# Designing a minibinder against a Streptomyces Nudix hydrolase domain protein

A histidine on a strand, with acidic residues and arginines nearby, marks the binding site on this Nudix hydrolase domain-containing protein from Streptomyces. The binder is a helical minibinder of 67 residues. All structures here are computed, as is every judgment that a change strengthens, weakens or preserves binding.

Target sequence: MAVPPERPAEDGDAMREDRRPGRAGAAPPTRTSHLVGGHLYAERDGTVLLGLRGPAVAFGAEEWHVPAGHVEQESARACVVREAGEETGLVVAEEDLTLVHTVHLLQAPGAVPRVQLFFRAVRWRGEPRLLEPDRCTAWRWWPLHALPEATVPYTRAAIDGIARGRAYTELGWVHRPSGRGGRR

Starting binder: QSLAEELIELFEKQRERKERGKADNDDFIYELEYILIKHGRPDLFPFVLEAYDEYDDDDIIRELRQQ

Modelled complex:
Amino acid sequence: MAVPPERPAEDGDAMREDRRPGRAGAAPPTRTSHLVGGHLYAERDGTVLLGLRGPAVAFGAEEWHVPAGHVEQESARACVVREAGEETGLVVAEEDLTLVHTVHLLQAPGAVPRVQLFFRAVRWRGEPRLLEPDRCTAWRWWPLHALPEATVPYTRAAIDGIARGRAYTELGWVHRPSGRGGRR
Amino acid sequence: QSLAEELIELFEKQRERKERGKADNDDFIYELEYILIKHGRPDLFPFVLEAYDEYDDDDIIRELRQQ
Repeated sequence: MAVPPERPAEDGDAMREDRRPGRAGAAPPTRTSHLVGGHLYAERDGTVLLGLRGPAVAFGAEEWHVPAGHVEQESARACVVREAGEETGLVVAEEDLTLVHTVHLLQAPGAVPRVQLFFRAVRWRGEPRLLEPDRCTAWRWWPLHALPEATVPYTRAAIDGIARGRAYTELGWVHRPSGRGGRR
Repeated sequence: QSLAEELIELFEKQRERKERGKADNDDFIYELEYILIKHGRPDLFPFVLEAYDEYDDDDIIRELRQQ
């Protein structure tokens, strides 16, 4: 009973078509929503900006990540500009963002799948500050060849993909083995 | 603890965060996902998130308490 209050009542009624001729017992297929995440990839002199997530955050506690957040009612570039400002104080213009990688992510069975968009900033103003110190306890520029061991896994995969000139990575999706099992 | 009770607690927590200027929607989204998976209802995620985006927290809490 976590259906949103009031707004979708009429859709729910339409979905009870099992009482109608010709559609008895059938329900419309359930779609899976995917969330979009906007990520800032700021690179300078062979280093990338990473922040250490706080110990009490809901995701990635005590792991290193880029400035990032879920895309709300906004474009993905607007999201990255907003998150960069909120988390670091960096001023980035949307037109200075170039999409450089996408991670299609499933973090665990039953989790909401995510399309994680990584934008390179070709320029910005300012230096990173700890504007949300209970959520991020440090900002550091890490050598691209020596990222911290505790880097958020999908963030590491994206940075590695960018370094290899790849545009896309899938992470966390289960693939059926092909092979000699006699099936396939 | 029932799904409704956990959702009420989540929305109350987020309301308090907003009142203090400390709300982070990313935290809310991850916390919601965790609750729904724990109760075997990940299918509800888009509906609860849409309600969060469209309605006041107080209205959502009131509806949940009537369950």

The histidine is the target's H70, and binder helix 2 lies across it. The binder's D26 hydrogen-bonds to it, while I29 and Y30 pack against it. To one side, binder D24 and D27 form salt bridges with target R135. To the other, binder E33 pairs with target R114, and binder I37 and F45 rest on a nonpolar patch formed by L35, G110, A111 and V112.

Each variant is built on, and compared with, the working design, meaning the best so far.

## The scaffold behind the interface

The first variant combines F47→V and E63→Y, and its predicted affinity is essentially unaltered. Neither position, in binder helices 3 and 4, holds a steady contact with the target before or after. The binder's placement shifts, but both sites appear to tolerate quite different side chains. The starting binder remains the working design.

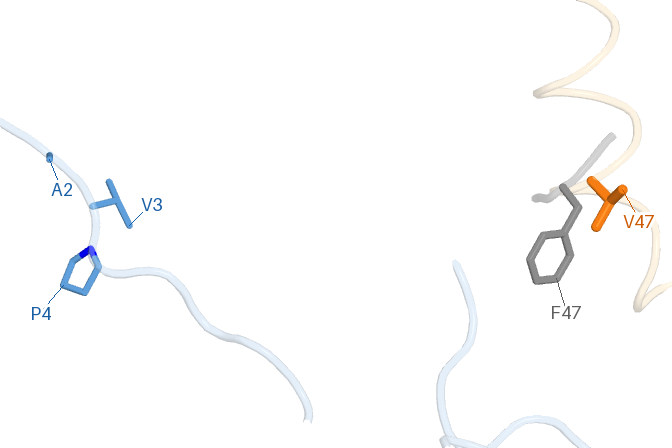
F47→V near target A2, V3 and P4, with the old side chain in gray, the new one in orange and target residues in blue. Each close-up shows one of several predicted models, with close polar atoms joined by dashes; the description keeps to bonds found in a majority of the models.

For L3→M with A51→P, the computed verdict is destabilizing for binding. These positions, in helices 1 and 3, also lack steady target contacts, so the interface offers no direct explanation. Proline has no backbone NH to donate within a helix and may distort helix 3, although its effect cannot be separated from that of M3. Neither substitution is kept.

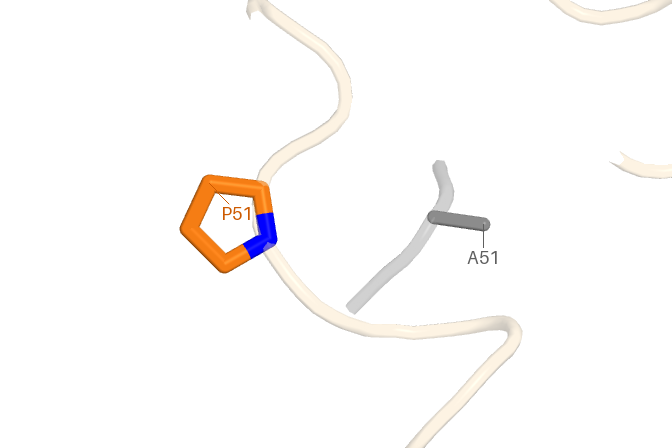
A51→P, with the old binder laid onto the new pose and no target residue close enough to draw.

## The edge beside target E72

Next come N25→R and P42→T, which are predicted to enhance binding. Early in helix 2, the binder's N25 hydrogen-bonds to target E72, whereas R25 packs against it. T42, like the proline before it, only grazes target G110. The binder also shifts, and its D26 stops packing on target G69.

A long, positive side chain plausibly suits this acidic edge, though no salt bridge appears in this model and the gain could come from either substitution. Both enter the working design.

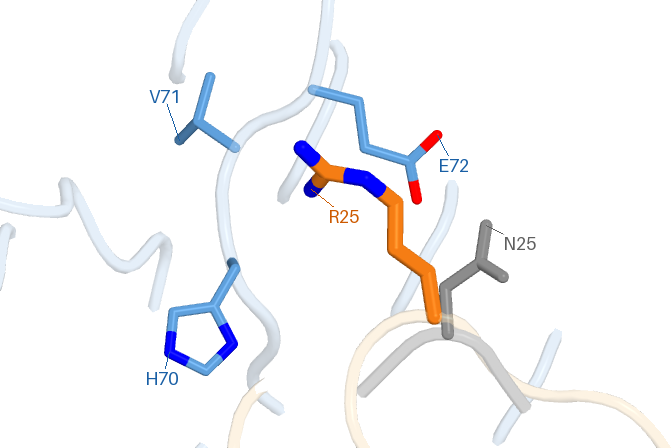
N25→R beside target H70, V71 and E72, with the old binder laid onto the new pose.

With R25→Q and Q67→M in place, the binder is expected to hold the target far more loosely. Q25 still packs on target E72, binder T42 settles against target G110, and the terminal position 67 has no steady contact in either form. The contacts therefore explain little. Losing arginine's charge or reach is a reasonable suspicion, and the working design retains R25 and Q67.

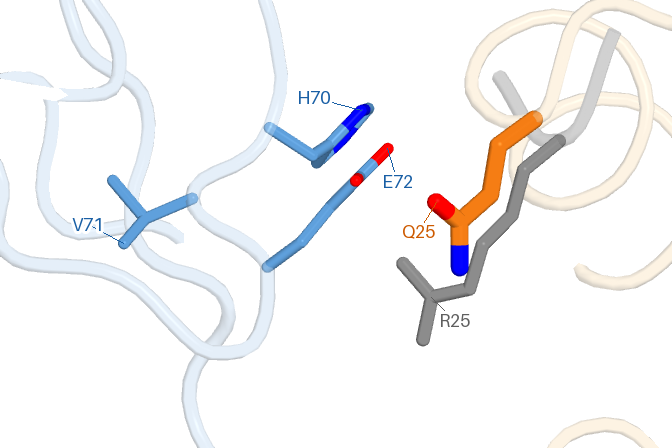
R25→Q beside target H70, V71 and E72.

## The target's arginines, R114 and R135

In a word, the prediction for E33→L with D43→E is worse, and by a wide margin. The binder's E33 forms a salt bridge with target R114, packs on V112 and hydrogen-bonds to the V112 backbone. Leucine could supply the packing but neither polar interaction, and the variant has no reliable bound model. D43 only brushes target R31 and its replacement is conservative, so E33 is the likelier cause. The pair is dropped.

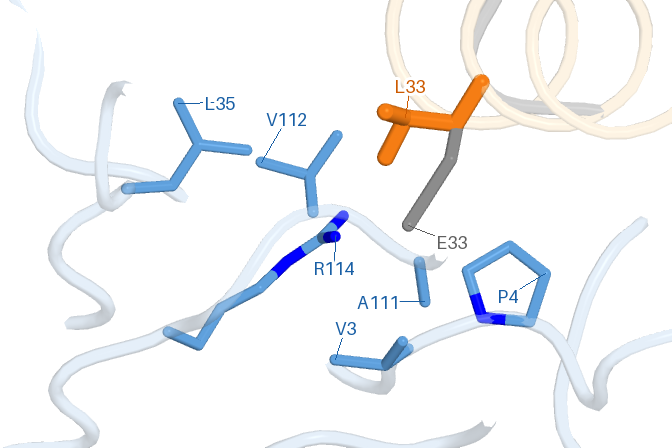
E33→L near target A111, V112 and R114, with the variant laid onto the earlier design's pose.

The variant with D24→F and L64→I shows much poorer predicted binding. In the loop before helix 2, the binder's D24 packs on target R135 and forms a salt bridge with it, despite lying near the like-charged E132. Phenylalanine removes that repulsion but also the bridge, and no dependable pose emerges. Since L64 has no steady target contact, the lost charge pair is the more direct explanation. Neither change is retained.

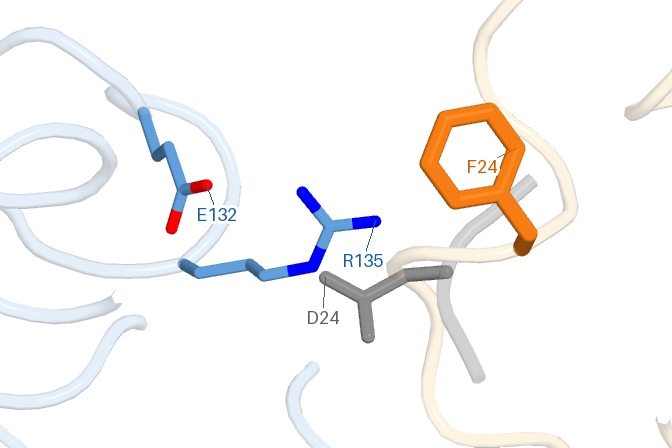
D24→F near target E132 and R135, with the variant laid onto the earlier design's pose.

## Packing against target H70

Predicted affinity for I29→R with F47→M is severely compromised. The binder's I29 packs against target H70, and with arginine there the binder cannot be placed with confidence. A long, charged side chain may fit badly in this spot, particularly with target R114 nearby. Position 47 has already accepted valine, which points toward R29 without proving it responsible. The working design stands.

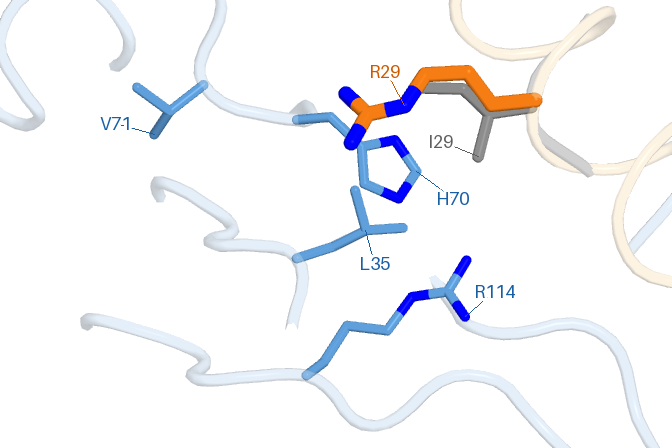
I29→R near target L35, H70, V71 and R114, with the variant laid onto the earlier design's pose.

The following variant carries I29→Y and R41→H, and is computed to destabilize binding. Y29 keeps the contact with target H70 and reaches L35 as well, while H41 loses the arginine's faint touch on target D18. As the binder shifts, its R25 gains a salt bridge with E72, and its D26 packs on G69 but approaches the target's acidic E87. The added contacts bring no net benefit, and the variant is set aside.

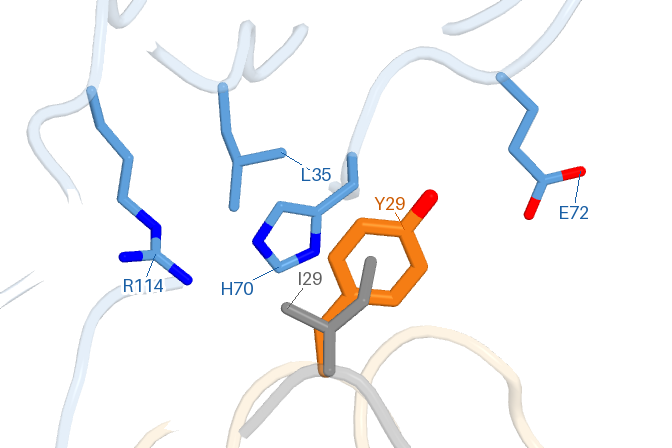
I29→Y, from the variant with R41→H, among target L35, H70, E72 and R114.

Pairing I29→Y with F47→L is also predicted to reduce binding. Y29 again packs on target L35 and H70, and here hydrogen-bonds to E72, while position 47 makes no steady contact. Binder Y30 picks up packing on target R114. The bridge from R25 to E72 recurs, as does the approach of D26 to E87.

Similar results with different partners implicate the tyrosine, whose bulk may push helix 2 into a less favorable position. This pair is not kept either.

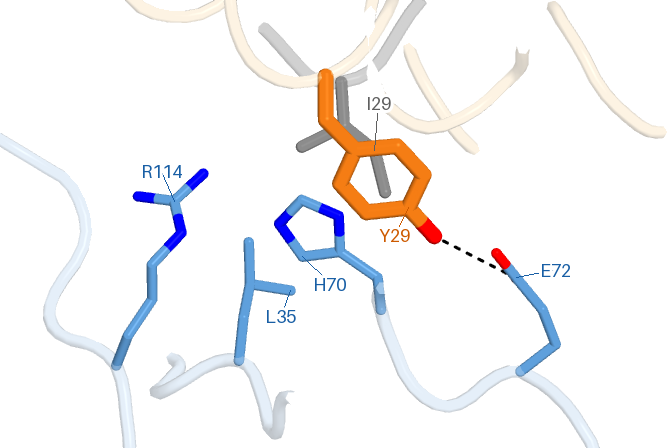
I29→Y, from the variant with F47→L, among target L35, H70, E72 and R114.

Once R25→K and I29→V are introduced, the modelled binder holds on much more weakly. Both substitutions are conservative, yet K25 makes only glancing contact with target E72, and V29 packs on H70 with a smaller side chain. Either could be responsible. If position 25 matters here, positive charge alone is not enough, and if position 29 does, its fit is sensitive to small losses of volume. R25 and I29 stay.

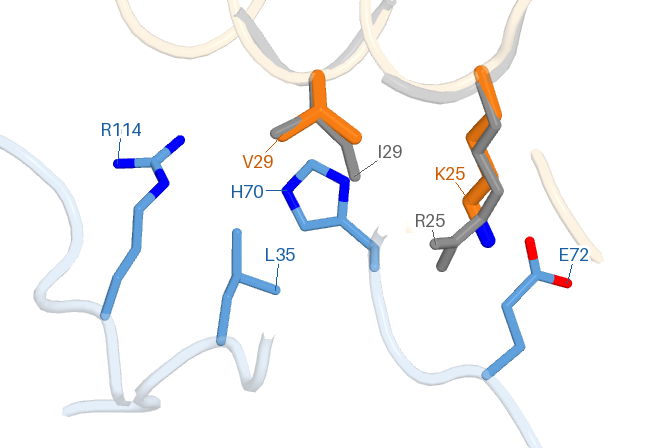
I29→V and R25→K near target L35, H70, E72 and R114, with the old binder laid onto the new pose.

## The outer scaffold and the acidic face of helix 2

Taken together, Y52→F and Q67→R are predicted to be neutral. Neither binder position contacts the target steadily, so removing a hydroxyl from helix 3 and adding a charge at the terminus alters no direct interaction. The tolerance at position 67 hints that R25→Q drove the earlier loss seen with Q67→M. The working design is unchanged.

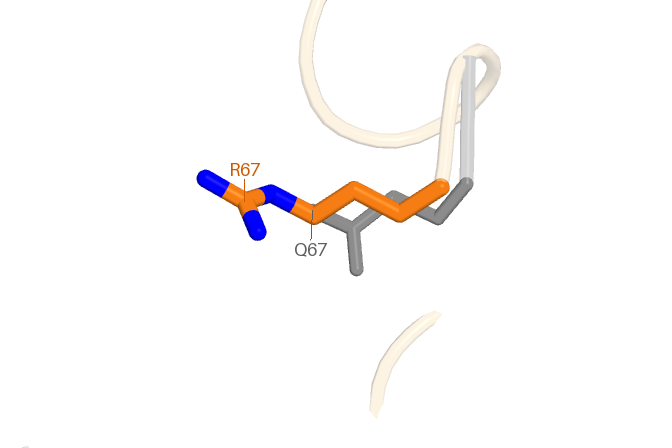
Q67→R, with the old binder laid onto the new pose and no target residue close enough to draw.

The D27→W and E33→M variant shows far poorer computed binding. It removes the salt bridge from binder D27 to target R135, along with the bridge from E33 to R114 and the hydrogen bond to the V112 backbone. No credible pose is found. Large nonpolar side chains seem poor replacements for these charge pairs, although the cost of losing D27 alone is unknown. Both acids are retained.

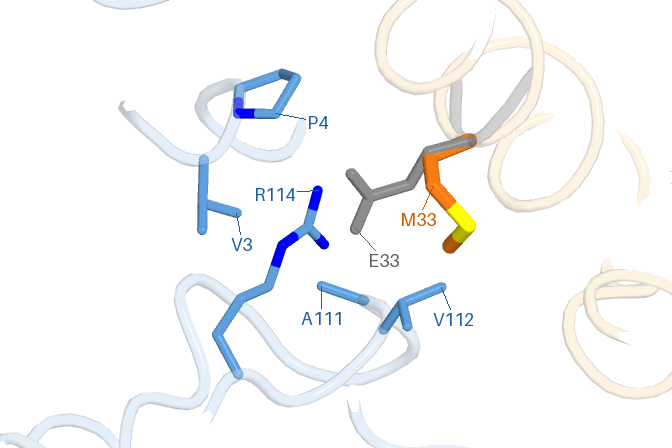
E33→M near target A111, V112 and R114, with the variant laid onto the earlier design's pose.

For D26→K with E33→Q, predicted affinity falls sharply. The binder's D26 packs on target H70 and hydrogen-bonds to both its side chain and its backbone. Lysine might suit the nearby target E83, but it cannot accept hydrogen bonds as aspartate does. Glutamine keeps the shape of E33 without its charge.

The variant yields no trustworthy complex and is discarded. The same is true of every replacement of E33, which suggests that its charge matters, though each comes with another substitution.

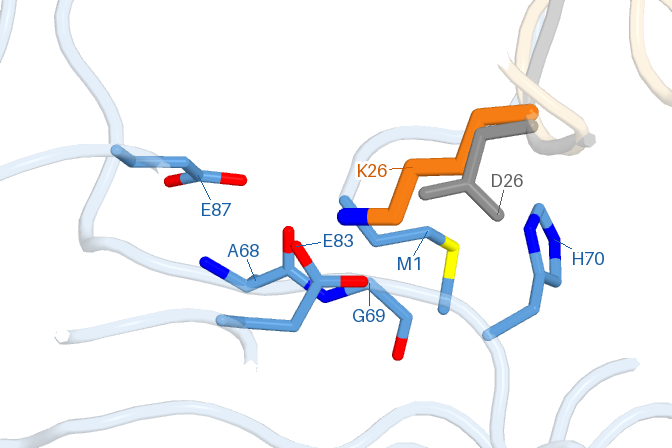
D26→K near target G69, H70, E83 and E87, with the variant laid onto the earlier design's pose.

## The rim around target A58 and S33

The combination of K22→D and Y30→L is computed to be destabilizing for binding. The binder's K22 only skims target R135, whereas D22 gains a salt bridge and a backbone hydrogen bond with it, at the price of sitting near target D134. L30 packs on target A58 and F59 but gives up the tyrosine's contact with H70, and binder D26 regains G69. Lost aromatic packing, the new repulsion or both may outweigh the gains. Neither substitution carries forward.

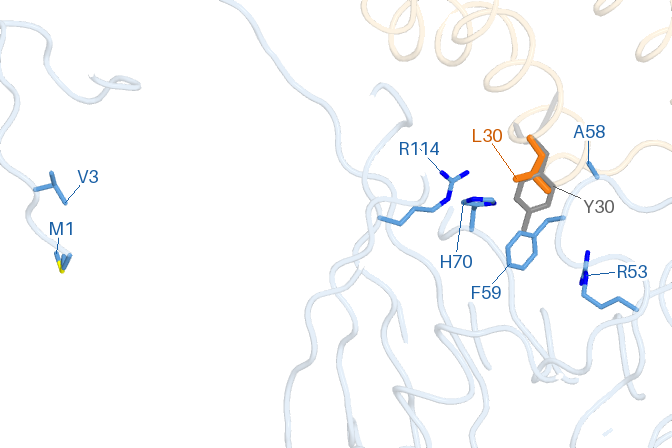
Y30→L near target A58, F59, H70 and R114.

With Y34→N and E54→R, the predicted call is enhanced binding. Binder Y34 has no steady target contact, N34 only lightly touches target A58, and position 54 makes no steady contact in either form. In the shifted pose, binder D26 packs on G69 instead of H70. These small differences do not explain the gain, which may reflect helix seating or the binder's reduced negative charge. Both substitutions join the working design.

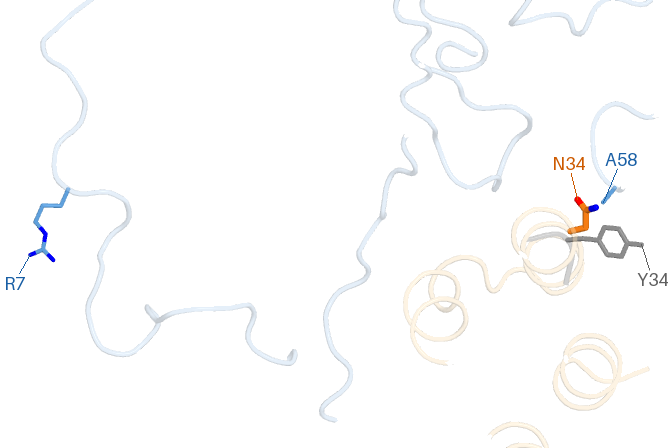
Y34→N near target R7 and A58.

With E31→A and P46→D added, the binder is expected to bind about as before. A31 grazes target A58 just as the glutamate does, and D46 hydrogen-bonds to target S33 where proline packs against it. Binder Y30 gains packing on A58 and R114, while D27 trades its salt bridge with R135 for a hydrogen bond to the A58 backbone. The exchanges appear to balance, and the pair is not adopted.

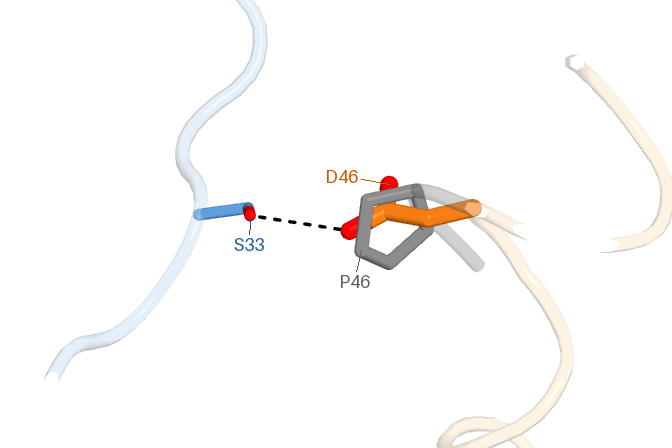
P46→D beside target S33.

## What the target asks of a binder

The best design carries N25→R, Y34→N, P42→T and E54→R. It is predicted to bind far better than the starting binder, with a confidently modelled interface.

Final binder: QSLAEELIELFEKQRERKERGKADRDDFIYELENILIKHGRTDLFPFVLEAYDRYDDDDIIRELRQQ

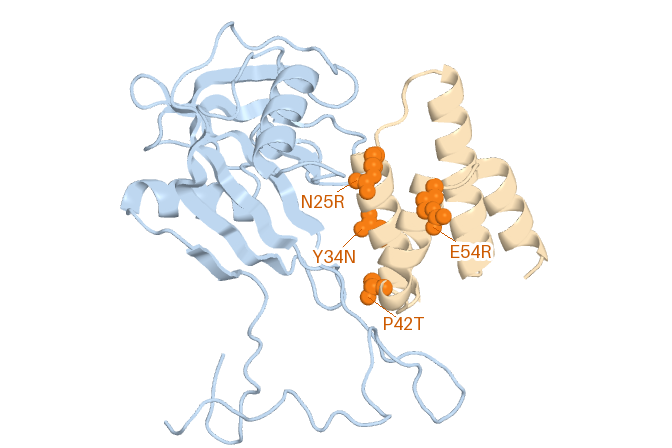
The final complex, with the target in pale blue, the binder in pale orange and side chains that differ from the start as orange spheres.

The predictions favor acidic side chains along binder helix 2 and the preceding loop: E33 for target R114 and the V112 backbone, D26 for hydrogen bonds to H70, and D24 for R135. D27 also pairs with R135, although one variant loses that bridge without a net penalty. Around target H70 and F59, the favored packing comes from isoleucine at binder position 29 and tyrosine at 30, with arginine at 25 lying against E72.

Binder I37 and F45 cover the nonpolar patch, but neither is varied, so their importance is inferred from contacts alone. At the margins of the final model, binder K22 pairs with target D134, T42 hydrogen-bonds to the G110 backbone and P46 packs on S33.

The predictions argue against removing the charge from binder positions 24, 26 or 33, changing the size of I29, shortening R25 or placing proline midway along helix 3. Because substitutions come in pairs, each of these cautions is an inference. Added contacts alone are a poor guide on this target, and the predictions favor preserving the fit of helix 2 across H70 while exploring its periphery.